Designing a minibinder against a bacterial methyltransferase domain

The target is a bacterial methyltransferase domain-containing protein, of which this sequence may be a single domain: MATLEFGEEGARQVERTYATPDVVAQRAQVLALLAPQAGERVLDIGSGPGYLAESIADAVGPTGAVHGLDPSEAMNALAKARCTSRPWVHIQ

The starting binder is an 89-residue miniprotein: MKRKRVVINFGSDPIALAVKSLSPSDKEVLQGFIPSFKDEEAIKKFKKSRELAEKVVKSDPMGFTPKEAKKIEIVLEIILDEMEAKAAQ

Modelled complex:
């Protein structure tokens, strides 16, 4: 995924890539190894469209925090939308 | 007081670090986990992520102490140096 045009088509392309069964399984394995605990505070450097940040946020819960950092404004917009119901997630 | 963690997310192989356990003696182990990138675009992206992270850890988004923020900066520098060294080979 070296270069994507971002906009509605770019966002749909990212979702198709990140929602495949293989990528979902890989993310689950990463999350299991990370094993975030309730109340932990996590800085996610290079958070992209926010799939991992969302999973971490659910594990640490509202007593914790996740801060996702990505230089791409398009990726941050996707991550913000994905994590909007979790006010303990901060995307920038 | 719960543990603070830093995830370095390369997309496929994140590295998760507990901020309190960072040590200069862990540099060699950390070097083994850093992906070998030949793609200058990937290194350029990491440089941008590093710049953003250094700015954020000095502000107050997650309550990092100055000592914790410095440890994060050092780890990110070690990772970048190793990525650049591997790319030069």
């Amino acid at each position: 995924m070296a270069t994507l045009e971002f906009g509605e088509e770019g966002a749909r392309q990212v979702e198709r890539t990140y929602a495949t069964p293989d990528v979902v399984a890989q993310r689950a394995q990463v999350l299991a190894l990370l094993a975030p605990q309730a109340g932990e505070r996590v800085l996610d450097i290079g958070s992209g469209p926010g799939y991992l940040a969302e999973s971490i946020a659910d594990a640490v819960g509202p007593t914790g925090a996740v801060h996702g950092l990505d230089p791409s404004e398009a990726m941050n917009a996707l991550a913000k939308a994905r994590c909007t119901s979790r006010p303990w997630v901060h995307i920038q | 007081m719960k543990r603070k963690r830093v995830v370095i997310n390369f997309g496929s192989d994140p590295i998760a670090l507990a901020v309190k356990s960072l040590s200069p003696s862990d540099k060699e182990v950390l070097q083994g986990f850093i992906p070998s990138f030949k793609d200058e675009e990937a290194i350029k992206k990491f440089k941008k992520s590093r710049e953003l992270a250094e700015k954020v850890v000095k502000s107050d988004p997650m309550g990092f102490t100055p000592k914790e923020a410095k440890k994060i900066e050092i780890v990110l520098e070690i990772i970048l140096d190793e990525m650049e060294a591997k790319a030069a080979q």

The site centers on the target strand from R41 to I45, flanked by a helix bearing V30 and L34 and a strand bearing H67 and L69. The binder's first strand pairs with target R41, L43 and I45 through backbone hydrogen bonds. All structures and outcomes here are model predictions rather than experimental measurements. Each design is made from, and compared with, the best one so far, called the baseline.

1. A53M, in the binder's first helix, scores below the baseline. Alanine already packs against target I45, and methionine finds no further partner. The extra bulk probably fits poorly in a space that a methyl group fills.

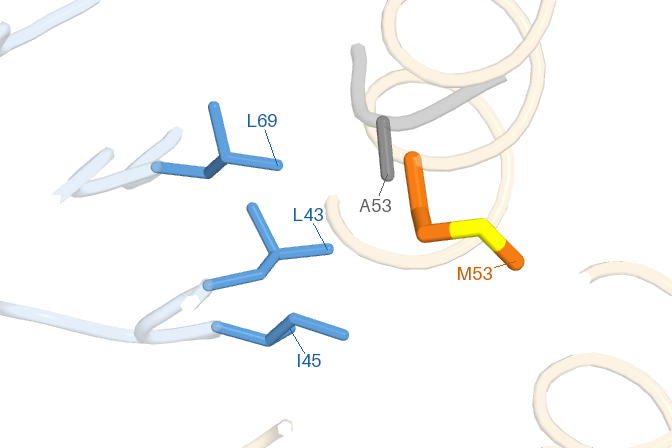
A53M beside target L43, I45 and L69, with the old side chain gray, the new one orange and target residues blue. Dashes in these pictures mark polar contacts in a single prediction; the description keeps to bonds found in a majority of the models.

2. L76Q, in the second helix, makes no appreciable difference to the prediction. Leucine rests against target I45, whereas polar glutamine only grazes it. Binder V6, I8 and A53 also cover I45, which may make this contact dispensable. Leucine stays.

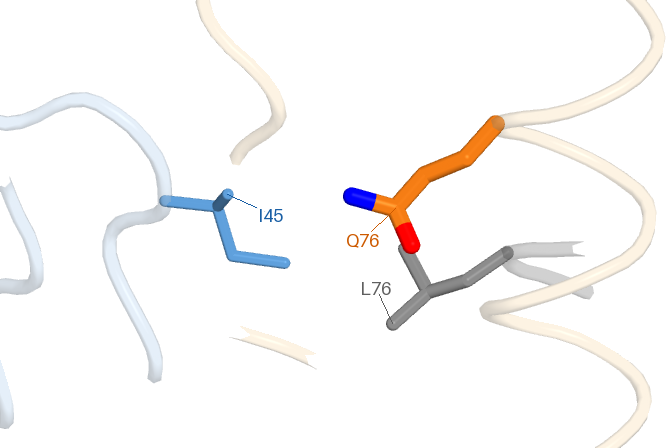
L76Q beside target I45.

3. K48V, in the first helix, brings a large predicted loss. Lysine lies against target P71, but the valine variant cannot be placed reliably on the target. Valine is shorter, uncharged and less suited to helices, though without a dependable structure the cause remains uncertain.

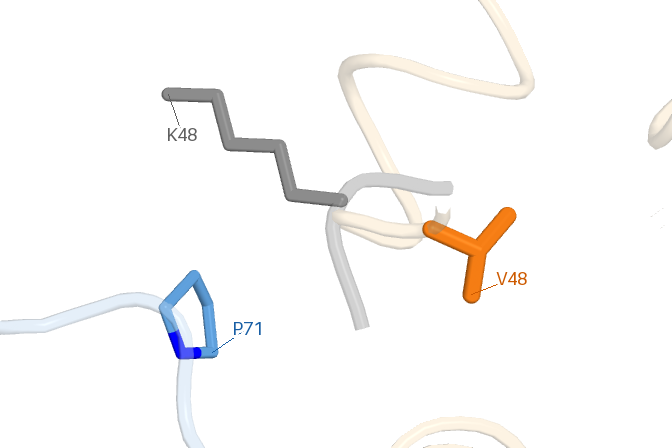
K48V overlaid on the earlier design's pose, near target P71.

4. M62R, in a binder loop, is computed to be unfavorable. Methionine packs against target R41, V42, L43 and H67, and has a backbone hydrogen bond with R41. Arginine merely brushes R41. A positive charge likely suits neither this partly hydrophobic patch nor the neighboring target arginine.

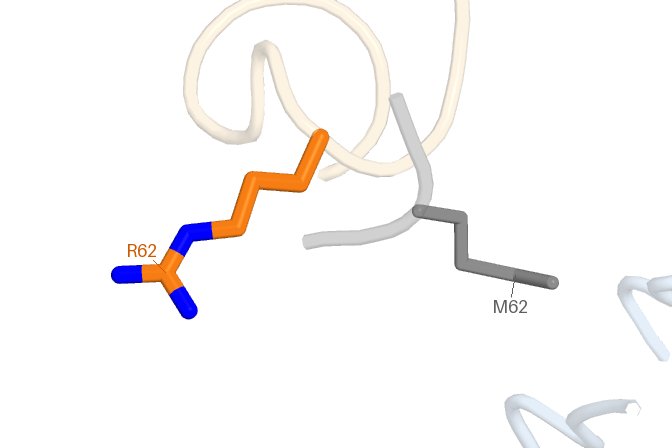
M62R, with the old binder overlaid on the new pose and no target residue near enough to draw.

5. R5K, in the first strand, is predicted to improve binding. Lysine keeps the strand pairing, the salt bridge to target E40 and the hydrogen bond to the backbone of target L34. It gives up packing on target V42 but adds a hydrogen bond to the backbone of target A35. Its compact amino group may fit better among these carbonyls at the helix end. R5K enters the baseline.

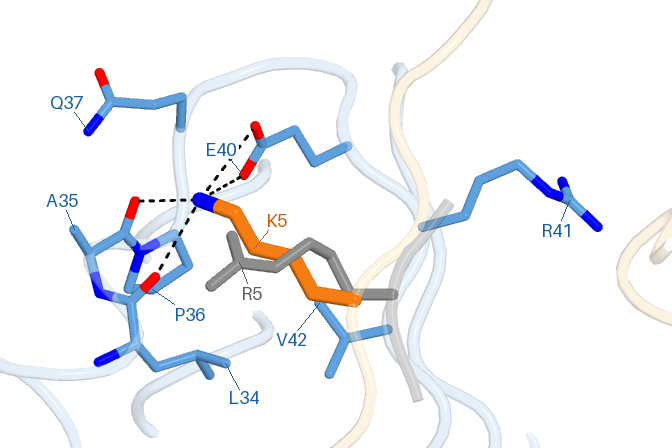
R5K among target L34, A35, E40, R41 and V42.

6. A16S, in the second strand, leaves the prediction essentially level. Both alanine and serine make only glancing contact with target V30, so the added hydroxyl seems to have little to gain or disturb. Alanine is retained.

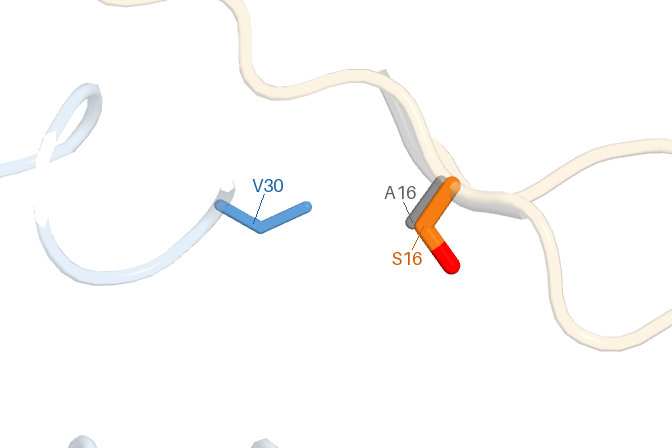
A16S beside target V30.

7. P14G, A18V and V56F together give a predicted gain. In the binder loop, glycine gives up proline's packing on target V23 and hardly reaches target Q26. In the second strand, V18 touches target L33 as well as L34. In the first helix, F56 spreads across target L43, H67, L69 and Q92, where valine reached only L69. Binder L52 and P61 lose their packing on target L69 and H67. Broader hydrophobic coverage is a plausible explanation, but no single mutation can be credited. All three are carried forward.

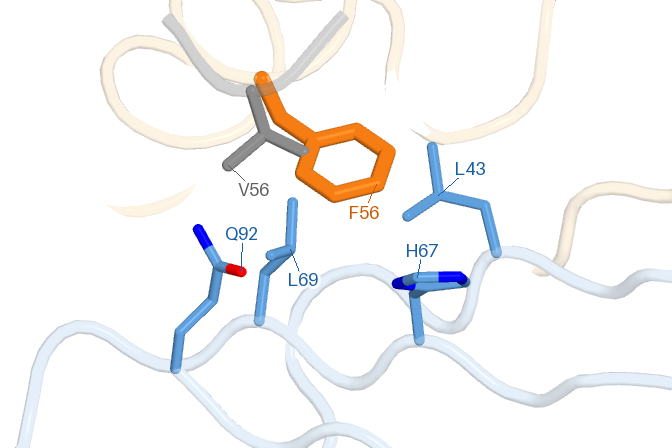
V56F against target L43, H67, L69 and Q92.

8. I74R, in the second helix, scores above the baseline. Neither side chain holds a steady contact with the target. The difference appears in the binder's third strand, where E28 now pairs with and packs on target F6, and V29 packs on target E5. Arginine may indirectly favor this pairing with the target's N-terminal strand, although the contacts do not show how. This design becomes the baseline.

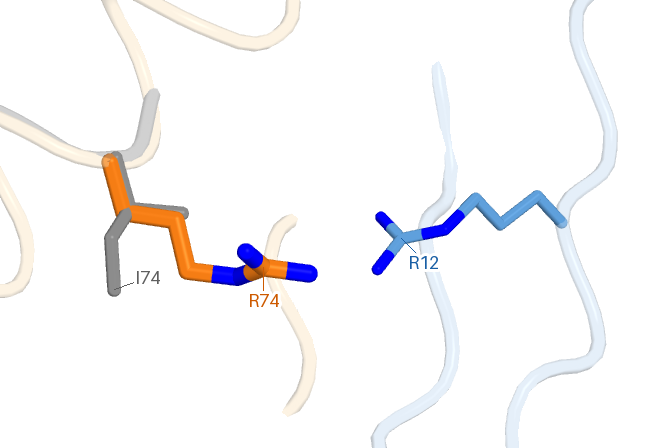
I74R near target R12, with the old binder overlaid on the new pose.

9. G32A, just after the third strand, is expected to hurt binding. Glycine's backbone hydrogen bond to target A2 disappears, along with the contacts of binder E28 and V29. Glycine can adopt backbone angles that alanine resists, and the pairing may depend on that freedom.

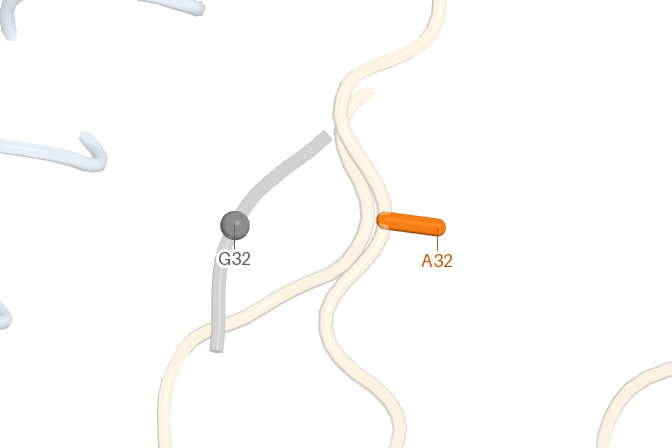
G32A, with the old binder overlaid on the new pose and no target residue within drawing range.

10. L30Q, within the third strand, is a predicted loss. Leucine both pairs with the backbone of target L4 and packs against it. Glutamine does neither and only skims target L33, while binder E28 and V29 also let go. Hydrophobic packing here probably helps hold the strands together.

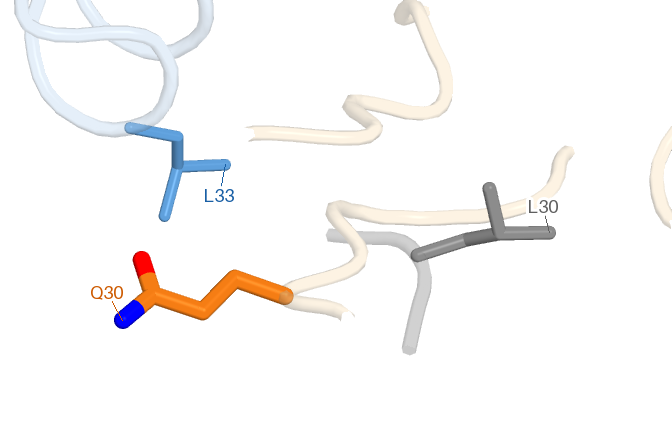
L30Q near target L33, with the old binder overlaid on the new pose.

11. F37H, in the loop beyond that strand, is predicted to impair binding. Phenylalanine packs on target R16, as aromatic rings often do with arginine, but the smaller, more polar histidine has no steady partner. Binder K20 gains packing on target L33, yet the E28 and V29 contacts vanish, suggesting that this loop supports the strand.

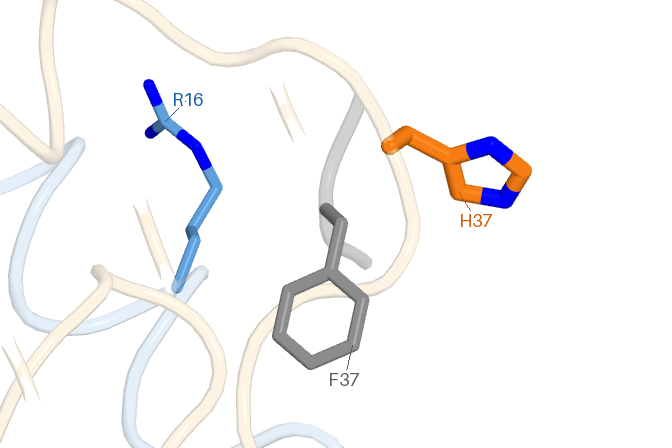
F37H near target R16.

12. D13P, A16S and P61I in combination score below the baseline. In the loop after the first strand, proline trades aspartate's salt bridge with target R27 for packing on target T17, Y18 and V23. Binder S16 lies against target V30 as alanine does. Binder I61 gains a backbone hydrogen bond with target R41, where proline only grazed target H67. Binder E28 and V29 lose their contacts. The missing salt bridge is a suspect, but the effects cannot be separated.

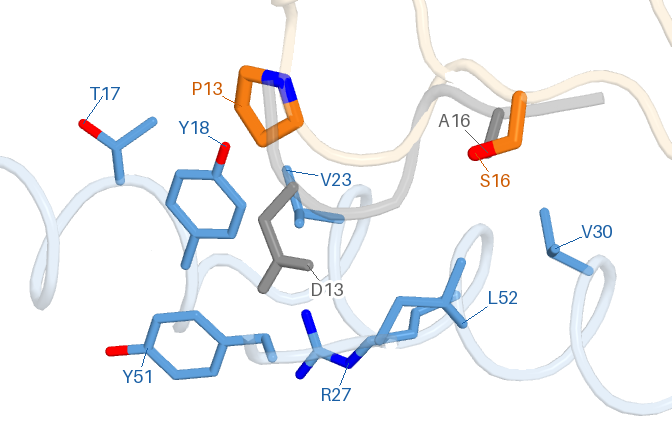
D13P and A16S near target T17, Y18, V23, R27 and V30.

13. D13S alone is computed to be unfavorable. Neutral serine cannot form the salt bridge with target R27 and scarcely meets target Q26. Binder S12 picks up contacts with target Y18, but binder K20 loses its hydrogen bond to target L33, and E28 leaves target F6. This isolated mutation supports a role for negative charge at position 13.

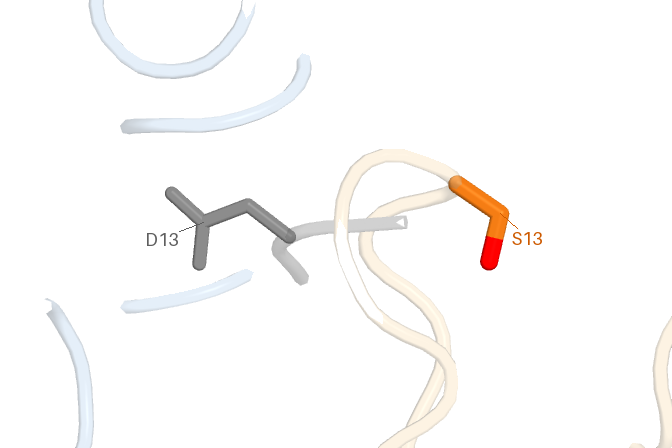
D13S, with the old binder overlaid on the new pose and no target residue close enough to show.

14. D13P, A16S and K27E jointly produce a predicted loss. Proline again exchanges the salt bridge for packing on target T17, Y18 and V23, and serine stays against target V30. Just before the third strand, glutamate loses lysine's contact with target G7. Binder K20 and E28 lose the same contacts as in design 13. The charge reversal may contribute, but every design lacking D13 falls short, with or without it.

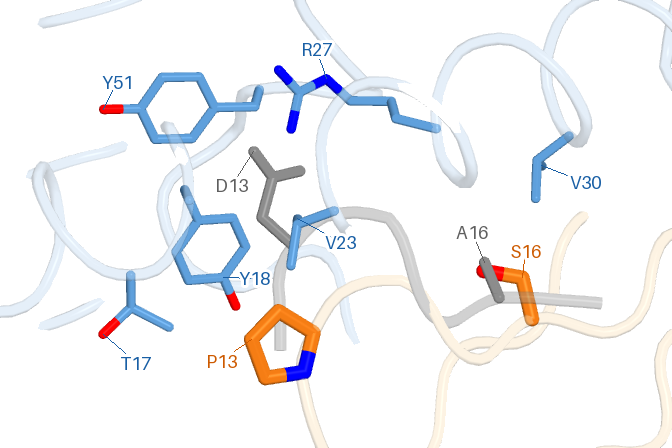
D13P and A16S beside target T17, Y18, V23, R27 and V30.

15. K2A, at the binder's N-terminus, scores about even with the baseline. Lysine's packing on target G39 dwindles to light contact with G39 and R41, while binder D13 gains packing on target V23. This peripheral side chain seems to matter little. The baseline keeps lysine.

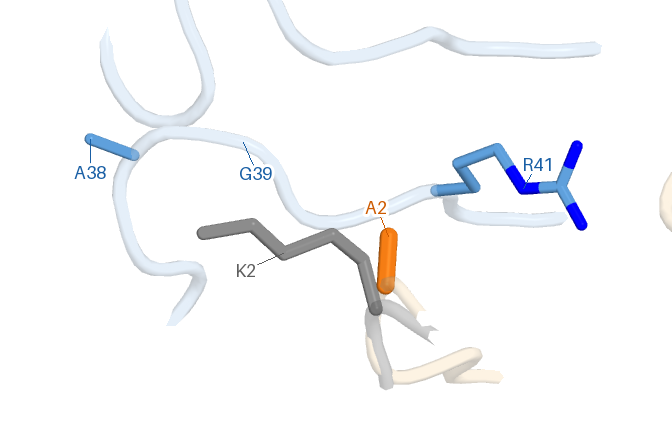
K2A near target A38, G39 and R41.

16. V18M, in the second strand, is expected to hurt binding. Both side chains pack on target L33 and L34, so the local contacts do not explain the result. Binder E28 and V29 do lose their contacts, perhaps because long, flexible methionine supports the arrangement less well than compact, strand-favoring valine.

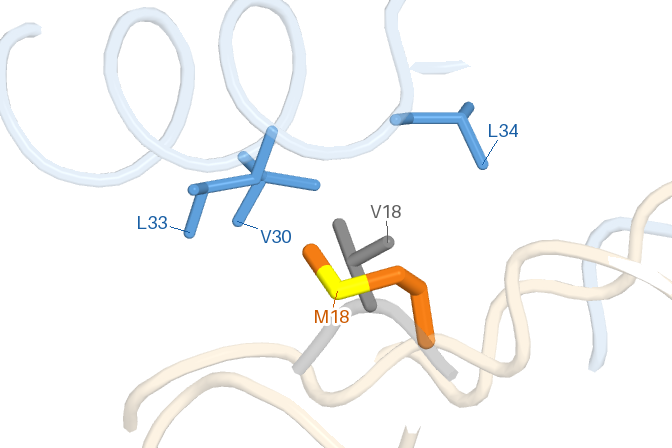
V18M against target V30, L33 and L34.

17. R3K, A16S and S49I together score far below the baseline. Binder K3 preserves arginine's contacts with target E40 and R41, and S16 still meets target V30. In the first helix, isoleucine packs on target G46 and P71, which serine only brushed. The binder shifts, gaining contact between its L52 and target L69 but losing those of E28 and V29. Crowding by isoleucine could explain the shift, though S49I is not tested alone.

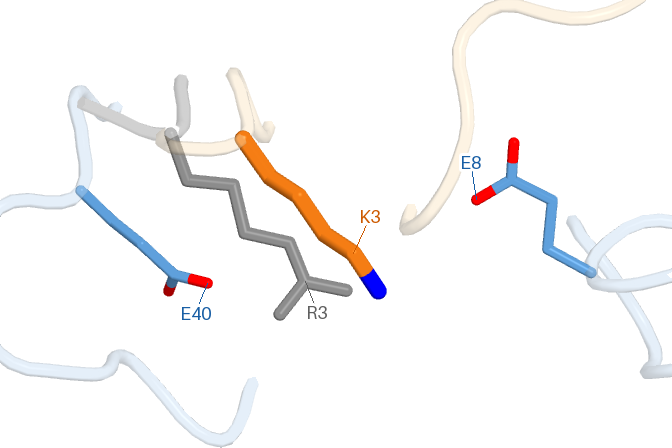
R3K near target E8 and E40.

The best binder overall is design 8, which carries R5K, P14G, A18V, V56F and I74R. It scores far above the start, and its interface is predicted with confidence: MKRKKVVINFGSDGIALVVKSLSPSDKEVLQGFIPSFKDEEAIKKFKKSRELAEKFVKSDPMGFTPKEAKKIERVLEIILDEMEAKAAQ

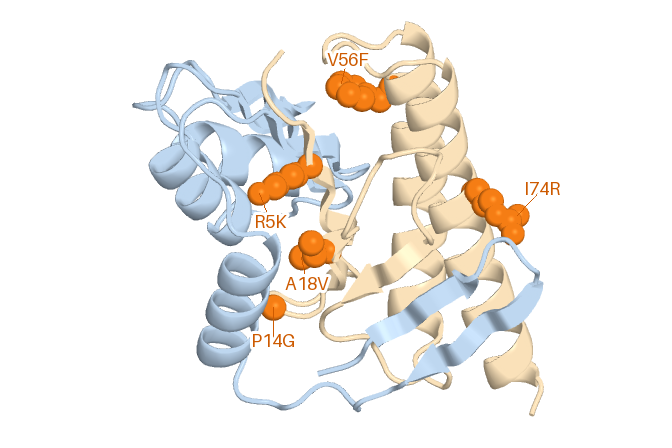
The final complex, with the target pale blue, the binder pale orange and side chains that differ from the start as orange spheres.

The predictions favor a binder that pairs with two target strands: its first strand along target R41 to I45, and its residues 28 to 32 along target A2 to F6. The latter pairing goes with glycine at binder position 32, hydrophobic leucine at 30 and, indirectly, arginine at 74. It weakens in many lower-scoring designs, even when the mutation lies elsewhere.

Among binder side chains, the predictions favor lysine at 5 for target E40 and the nearby carbonyls, aspartate at 13 for target R27, phenylalanine at 37 for target R16, and lysine at 48 beside target P71. Hydrophobic coverage comes from M62 and F56 around target L43 and H67, and from V18 on target L33 and L34, although the benefit of F56 and V18 over the starting residues is seen only in combination. Positions 2, 16 and 76 tolerate the mutations tried singly. The changes to avoid are a positive charge at 62, valine at 48, loss of the acid at 13, more polar residues at 30 and 37, a side chain at 32, and added bulk at 18, 53 and possibly 49.